The target was a ferritin-like domain-containing protein from Eubacteriales.

Target sequence: MDEKRTAKLKKIYELENLQIHYYHSQLSESDDPIFNKALFKIVEADKKHAEFFTELFREHNVNIPLITASIADIAGSIIGEAIELAGQENICKIGFALENQILEIYADLIEENLNSDLLDKLIDFKIDKEFHALWLQHYAQYLKHQKSQKSYSNNLIQNPIEDHPTVNMNVRLI

Starting binder sequence: MLLELLKRNPTGEEFDLFYDLAELAFKAKQRYPGPKNREEAKEFFIKLVKERGLTNMSDEELDEFADEVLEDVKELEKEAEE

Here is the predicted structure of the unmutated complex.
Amino acid sequence: MDEKRTAKLKKIYELENLQIHYYHSQLSESDDPIFNKALFKIVEADKKHAEFFTELFREHNVNIPLITASIADIAGSIIGEAIELAGQENICKIGFALENQILEIYADLIEENLNSDLLDKLIDFKIDKEFHALWLQHYAQYLKHQKSQKSYSNNLIQNPIEDHPTVNMNVRLI
Amino acid sequence: MLLELLKRNPTGEEFDLFYDLAELAFKAKQRYPGPKNREEAKEFFIKLVKERGLTNMSDEELDEFADEVLEDVKELEKEAEE
Repeated sequence: MDEKRTAKLKKIYELENLQIHYYHSQLSESDDPIFNKALFKIVEADKKHAEFFTELFREHNVNIPLITASIADIAGSIIGEAIELAGQENICKIGFALENQILEIYADLIEENLNSDLLDKLIDFKIDKEFHALWLQHYAQYLKHQKSQKSYSNNLIQNPIEDHPTVNMNVRLI
Repeated sequence: MLLELLKRNPTGEEFDLFYDLAELAFKAKQRYPGPKNREEAKEFFIKLVKERGLTNMSDEELDEFADEVLEDVKELEKEAEE
């Protein structure tokens, strides 16, 4: 396996674990059930990504990067700054920045000549991270509007809780 | 779209389902981007919804629902860009 490719994969693995620690730490500090549920979903997806890379490294006899107290200290410092600056809105903005950082590395790897199984996984994981970034951006926007005044727009879709005639799910479409 | 959902104060189960559906629609759109691939994206989304067991709709109901969800995800992305 190419040394430069291995270094990028290790960097992604380290960043996925940093983000797991970052988001997981927020679960213990918040009593907002929607925020907590979304962060839990992001954490669970990131754990699946980290597990895949662990297995990949084992298959290729690559030393698995050590997740150290330094990473936990960095995550703790980020949390402290977010609490000081505005709580959940800044937690989302910092998360969005972290997601964009790792997305650059995924994009670089995807452009390489990879085997089809690894390429497919990296594309799938990149799409996961893109969705996480999108959600974090929207939730930050929601929190910003909650601080000022809620706005209404005729362009917004129907209320998500209202009945749709053909839907038999627990959640109606917006 | 997300803002309207949050204004209604959804239950955890309602949000859970919304998040999962939005995620799958986003994946389908990213795998099959652009208007030329709309039918492939829809077929892929429907496949993922069935694999996760997220609905018990008939095939006809799910076909109409998939069109609605894919349009909602487009709106979600436009809102994020603004």

All structures and binding effects described here were predicted; none were measured.

Round 1 changed the binder from Y to H at position 19 and D to N at 72. Y19 lay against target A38, K41, F131 and W135, while D72 had no lasting contact. The pair left the predicted hold on the target far looser, with no reliable placement of the binder. Histidine may have filled this largely nonpolar site poorly, although neither mutation was tested alone.

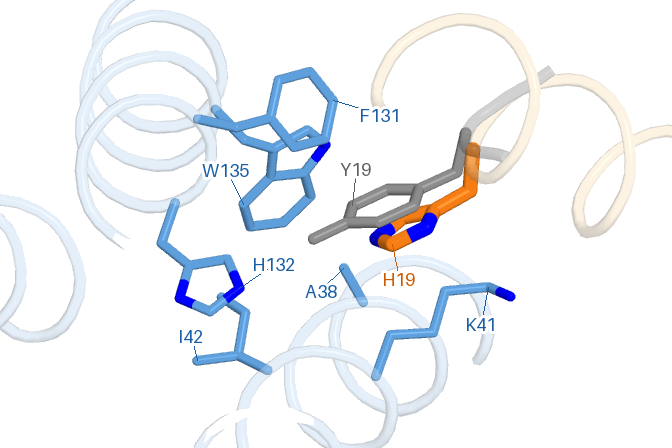
Y to H at position 19 near target A38, K41, F131 and W135, with the old side chain gray, the new one orange and target residues blue. Each close-up shows one of several predicted models, with close polar atoms joined by dashes; a bond that most other predictions lack is treated as absent in the text.

Round 2 combined Y to L at position 19, E to G at 23, F to V at 26 and N to D at 56. Y19, E23 and F26 all touched target F131; N56 had no steady partner. This variant was expected to bind much more weakly than the working design, still the starting sequence. Its placement was uncertain, plausibly because so much cover for F131 had been removed.

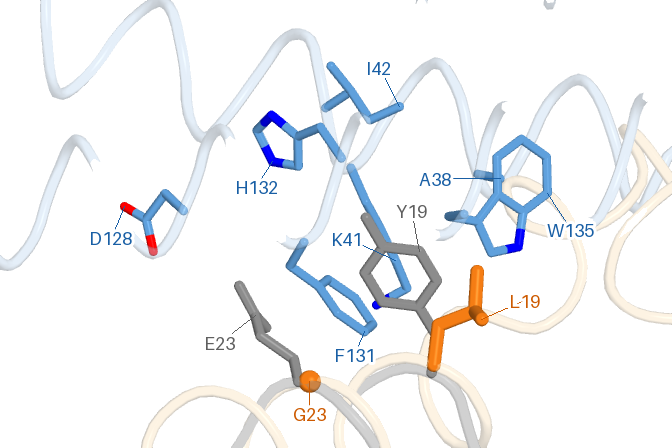
Y to L at position 19 and E to G at 23, near target K41, D128 and F131.

Round 3 made D to A at position 16 and L to E at 17. D16 formed salt bridges with target K37 and K41, and L17 grazed target N170. These mutations strongly disfavored predicted binding. No dependable binding mode emerged, perhaps because alanine could not pair with the lysines.

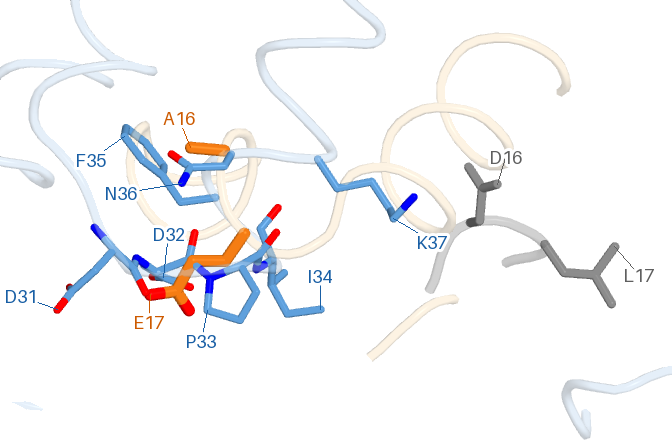
D to A at position 16 and L to E at 17, with target I34 and K37.

Round 4 tried K to G at position 7, which had no consistent target contact. Engagement was predicted to be impaired. The binder shifted, its L2 leaving target H138 and its L6 leaving target Y139 and Y142. Flexible glycine may have unsettled the first helix.

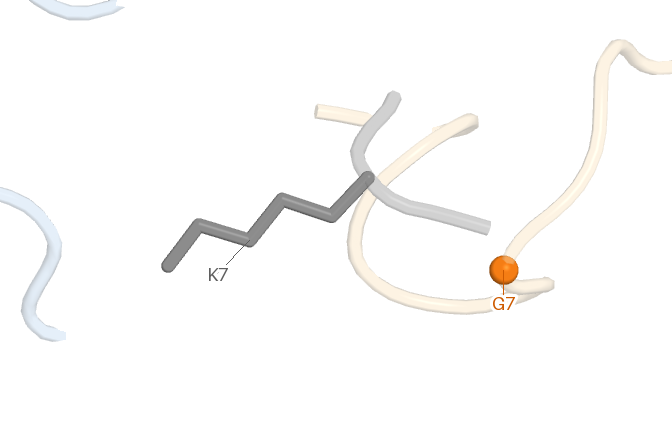
K to G at position 7 of the binder.

Round 5 changed F to V at position 18, another residue without a steady partner. The modelled hold became tighter, and this variant became the working design. V18 made no lasting contact either, and the binder moved, giving up some packing by its first helix. The contacts did not explain the gain.

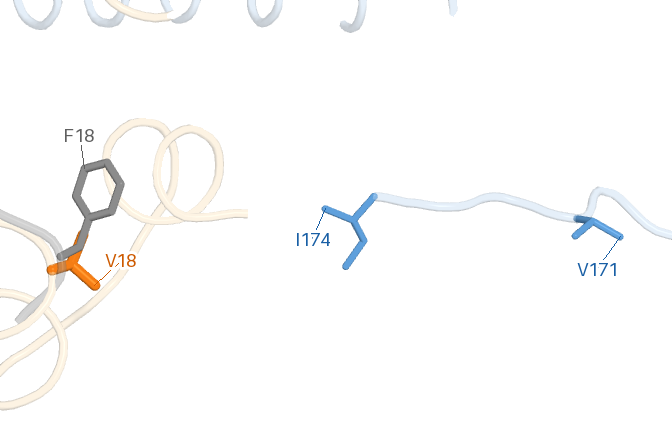
F to V at position 18, near target V171 and I174.

Round 6 introduced L to F at position 3, where leucine only brushed target H138. The variant was expected to bind more weakly than the working design. F3 reached target F131, W135 and H138, but binder Y19 lost target W135 and binder D16 lost its bridge to target K37. The new packing apparently came at the expense of established contacts.

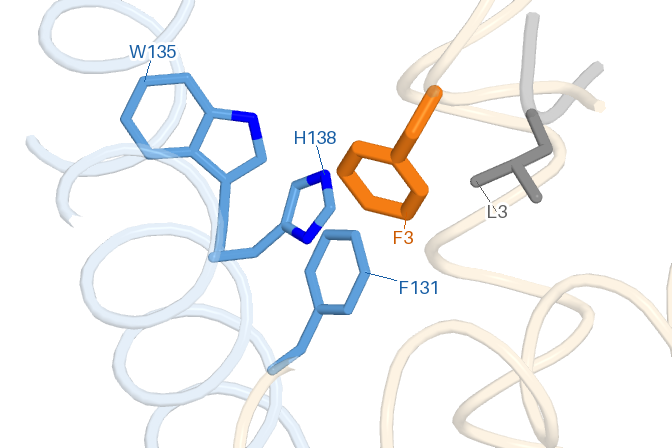
L to F at position 3, with target F131, W135 and H138.

Round 7 tested D to A at position 16 alone, removing the carboxylate that paired with target K37 and K41. It strongly disfavored computed binding. A16 scarcely reached K41, and in the shifted complex binder R31 lost its hydrogen bond to the backbone of target D120. The charge pairing probably helped hold the whole second helix in place.

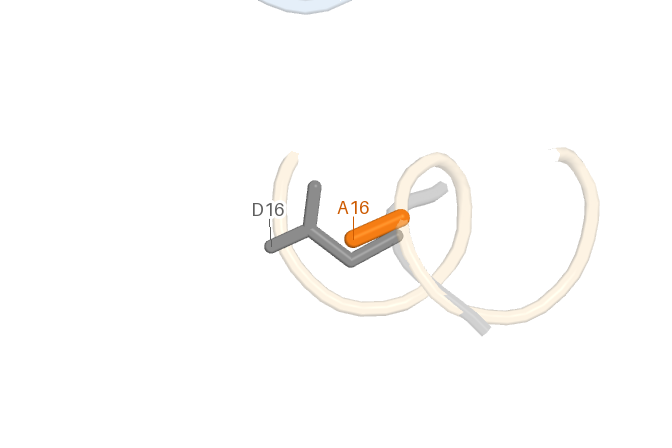
D to A at position 16 of the binder.

Round 8 made F to W at position 15, Y to L at 19, E to W at 23 and F to Y at 26. The original residues covered the target from I34 and A38 across to I127 and F131. Predicted engagement was severely impaired. W23 and Y26 gained hydrogen bonds to target D128 and E130, respectively, but W15 left target K37 and A38, and L19 missed target F131 and W135. The reshaped helix seemingly fitted less well despite its new bonds.

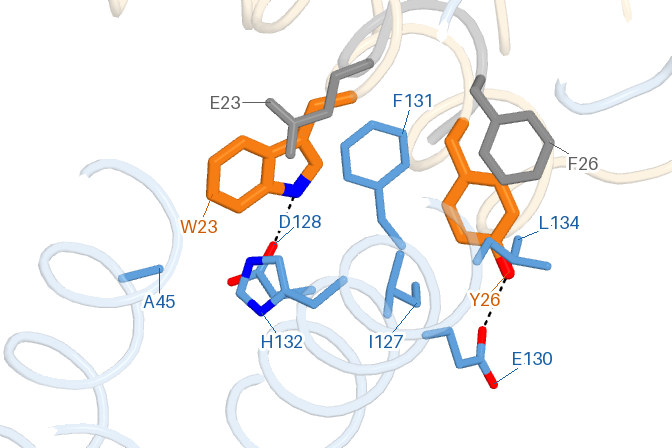
F to Y at position 26 and E to W at 23, with target D128, E130 and F131.

Round 9 paired P to R at position 10 with E to R at 77. The old residues rested on target I34 and L134, respectively. The predicted hold was looser. Both arginines merely skimmed those partners, and binder D16 lost its bridge to target K37. Long, positive side chains may have suited these nonpolar spots poorly.

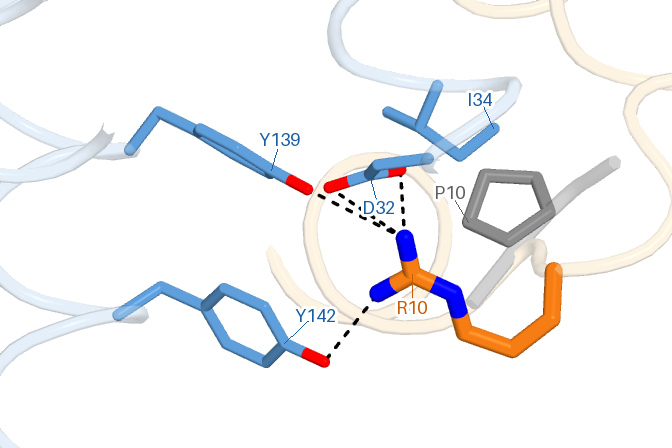
P to R at position 10, near target D32 and I34.

Round 10 combined E to L at position 23, Q to W at 30, R to I at 31 and E to I at 82. E23 touched target F131, Q30 hydrogen-bonded to target E130, R31 bridged to target D120 and D124, and E82 grazed target Q141. Much weaker binding was expected, and the binder could not be placed with confidence. Hydrophobic replacements likely left the acidic patch without partners.

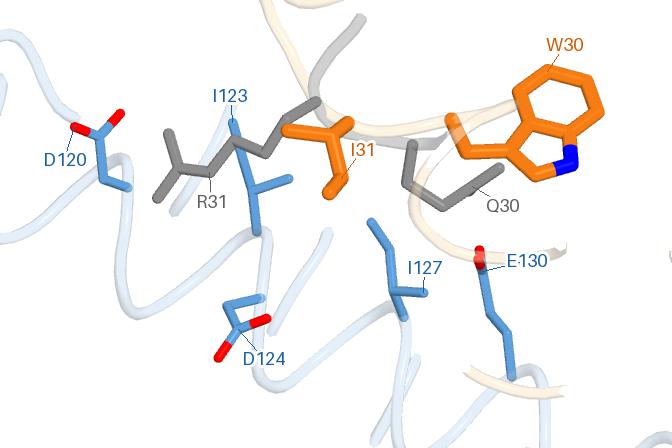
R to I at position 31 and Q to W at 30, with target D120, D124 and E130.

Round 11 made D to M at position 20 and E to K at 23. D20 paired with target K41, whereas E23 sat near the like charge of target D128. The combination strongly disfavored predicted binding. K23 did form a salt bridge with D128, but M20 lost K41, and binder R31 came away from target D120 and I123. Relieving one repulsion apparently could not offset these losses.

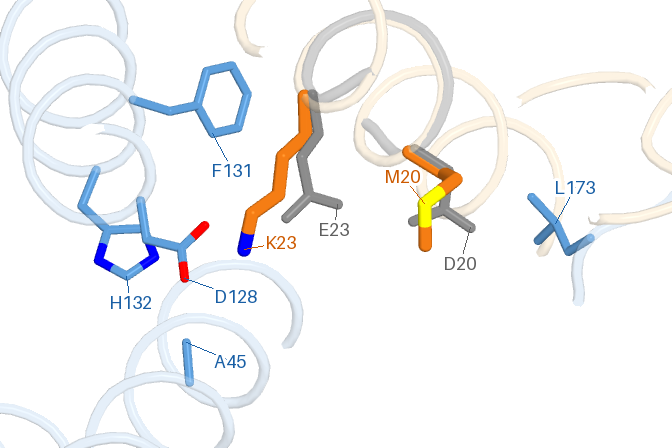
E to K at position 23 and D to M at 20, with target D128, F131 and L173.

Round 12 introduced R to I at position 8, R to A at 31, E to Y at 79 and A to L at 80. R8 had no steady partner, R31 met the target's acidic patch, E79 brushed target H138, and A80 touched target Q137 and H138. Modelled engagement was greatly impaired, with no credible docking. Losing R31 or crowding the small A80 site could have contributed.

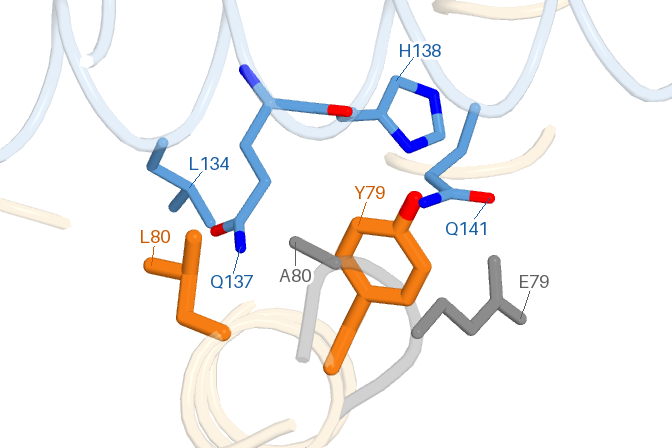
E to Y at position 79 and A to L at 80, near target Q137 and H138.

Round 13 isolated F to V at position 26, whose ring lay across target I127, E130, F131 and L134. The computed hold became far looser, and the binder had no trustworthy placement. Valine was probably too short to cover this patch, and is also less comfortable in a helix.

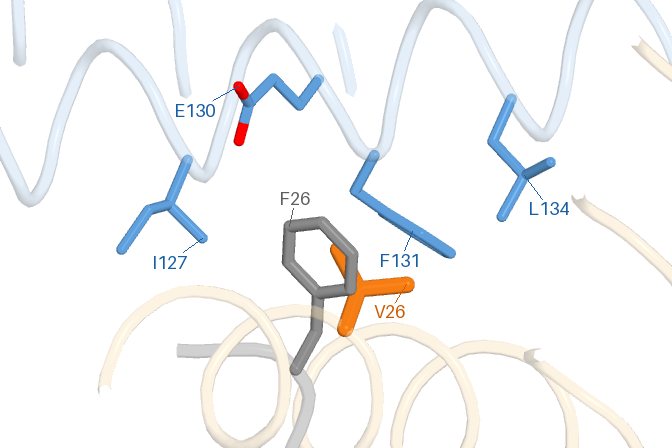
F to V at position 26, with target I127, E130, F131 and L134.

Round 14 made K to S at position 7, P to N at 10, R to A at 31 and A to H at 80. On the target, K7 now touched H138, P10 met I34, R31 paired with D120 and D124, and A80 met Q137. The variant was expected to bind far more weakly, and its position was unresolved. The repeated setbacks on replacing R31 suggested that it mattered, though other mutations always accompanied its loss.

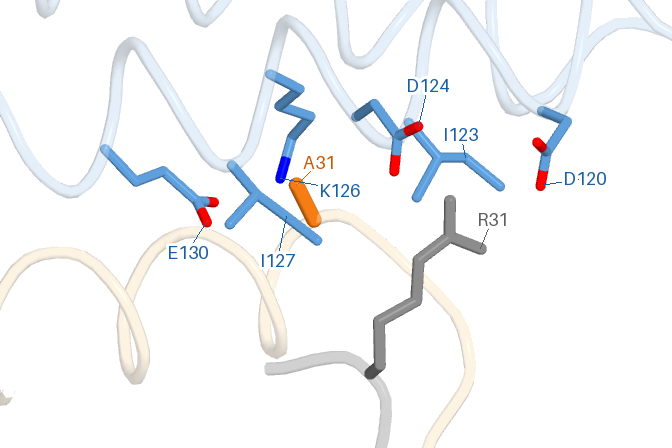
R to A at position 31, near target D120, I123 and D124.

Round 15 combined L to F at position 3, V to A at 18, K to R at 27 and E to Q at 82. L3 and E82 grazed target H138 and Q141, respectively, V18 had no regular contact, and K27 rested on target I127. The set favored predicted binding and was carried forward. R27 kept I127 and added salt bridges to target D124 and D128, plus a hydrogen bond to the D124 backbone. F3 settled against target W135 and H138. Arginine's broad, charged head plausibly helped, especially since F3 alone had been unfavorable, but its share was not isolated.

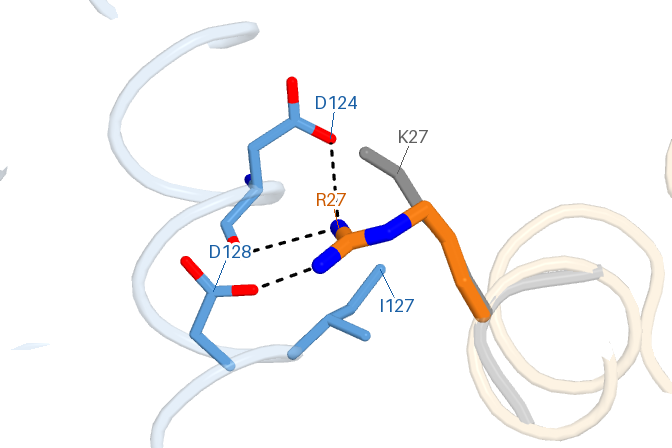
K to R at position 27, with target D124, I127 and D128.

Round 16 tried L to D at position 21 and Q to R at 82, which lightly touched target V171 and Q141, respectively. Engagement was predicted to be badly impaired. Neither replacement found a steady partner, and binder P10 and Q30 lost their contact with target I34 and hydrogen bond to target E130, respectively. Aspartate may have disturbed the central helix, shifting the binder indirectly.

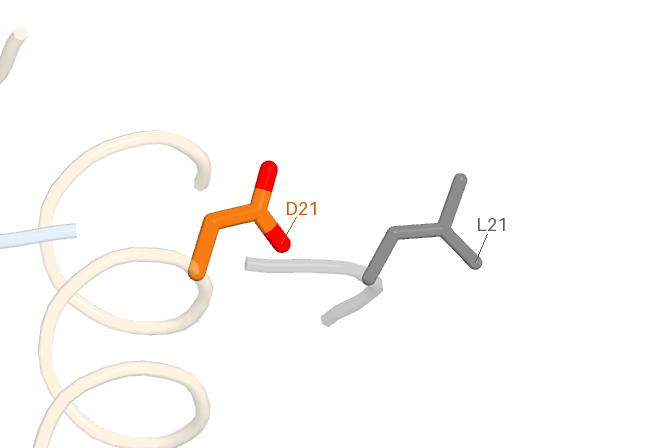
L to D at position 21 of the binder.

Round 17 made K to R at position 7, E to M at 23, Q to D at 30 and E to N at 79. K7 and E23 lay against target Y142 and F131, while Q30 and E79 hydrogen-bonded to target E130 and H138. The predicted hold was much looser, with no convincing binding mode. One possible cause was repulsion between the new D30 and target E130.

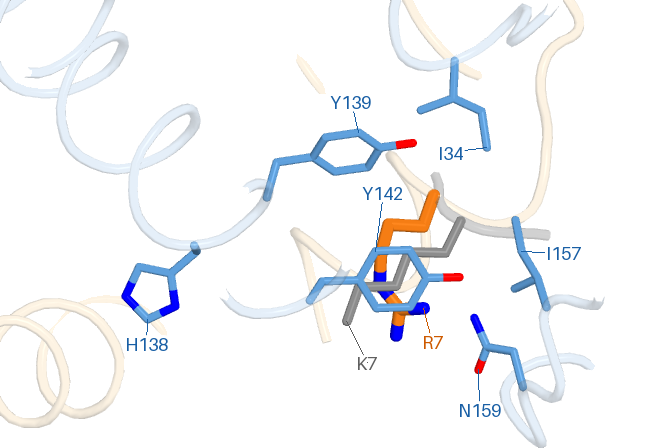
K to R at position 7, near target H138, Y139 and Y142.

Round 18 paired K to Y at position 7 with E to K at 40. K7 touched target Y142, and E40 had no stable contact. The variant was expected to bind more tightly than the working design, and replaced it. Y7 nestled against target H138, Y139 and Y142, hydrogen-bonding to H138 and, through backbone, to Y142. K40 found no partner, so tyrosine's fit among these rings was the likelier explanation, although it was not tested alone.

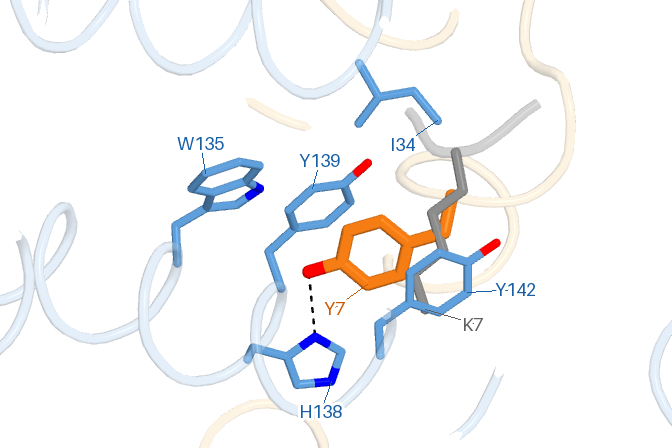
K to Y at position 7, with target H138, Y139 and Y142.

This was the best design overall, with a confidently modelled interface and far better predicted binding than the start. It carried the new residues F3, Y7, A18, R27, K40 and Q82.

Final binder sequence: MLFELLYRNPTGEEFDLAYDLAELAFRAKQRYPGPKNREKAKEFFIKLVKERGLTNMSDEELDEFADEVLEDVKELEKEAEQ

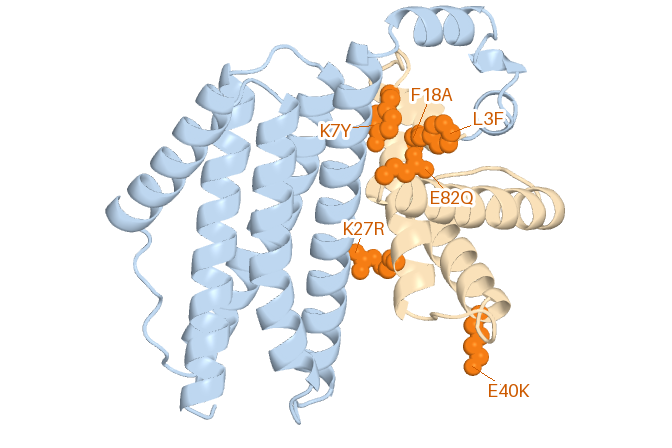
The final complex, with the target pale blue, the binder pale orange and side chains that differ from the start as orange spheres.

For this target, the predictions favored a central binder helix with aromatic side chains and charges matched to each end of the site. Binder F15 covered target I34 and A38, Y19 met target F131 and W135, and F26 spanned target I127, E130, F131 and L134. Acidic binder residues at 16 and 20 suited target K37 and K41. At the other end, arginines at 27 and 31 suited target D120, D124 and D128, with neutral binder Q30 bonding to target E130. Single mutations gave the clearest support for D16 and F26. Beside this helix, the models favored binder Y7 against the target's H138, Y139 and Y142, and a side chain smaller than phenylalanine at 18.

The predictions argued against shrinking the binder's central aromatics, removing its salt bridges, or placing glycine at 7. Every combination that replaced binder E23 also fared poorly, despite its like-charged neighbor on the target. New contacts tended to be favored only when the established ones along the central helix survived.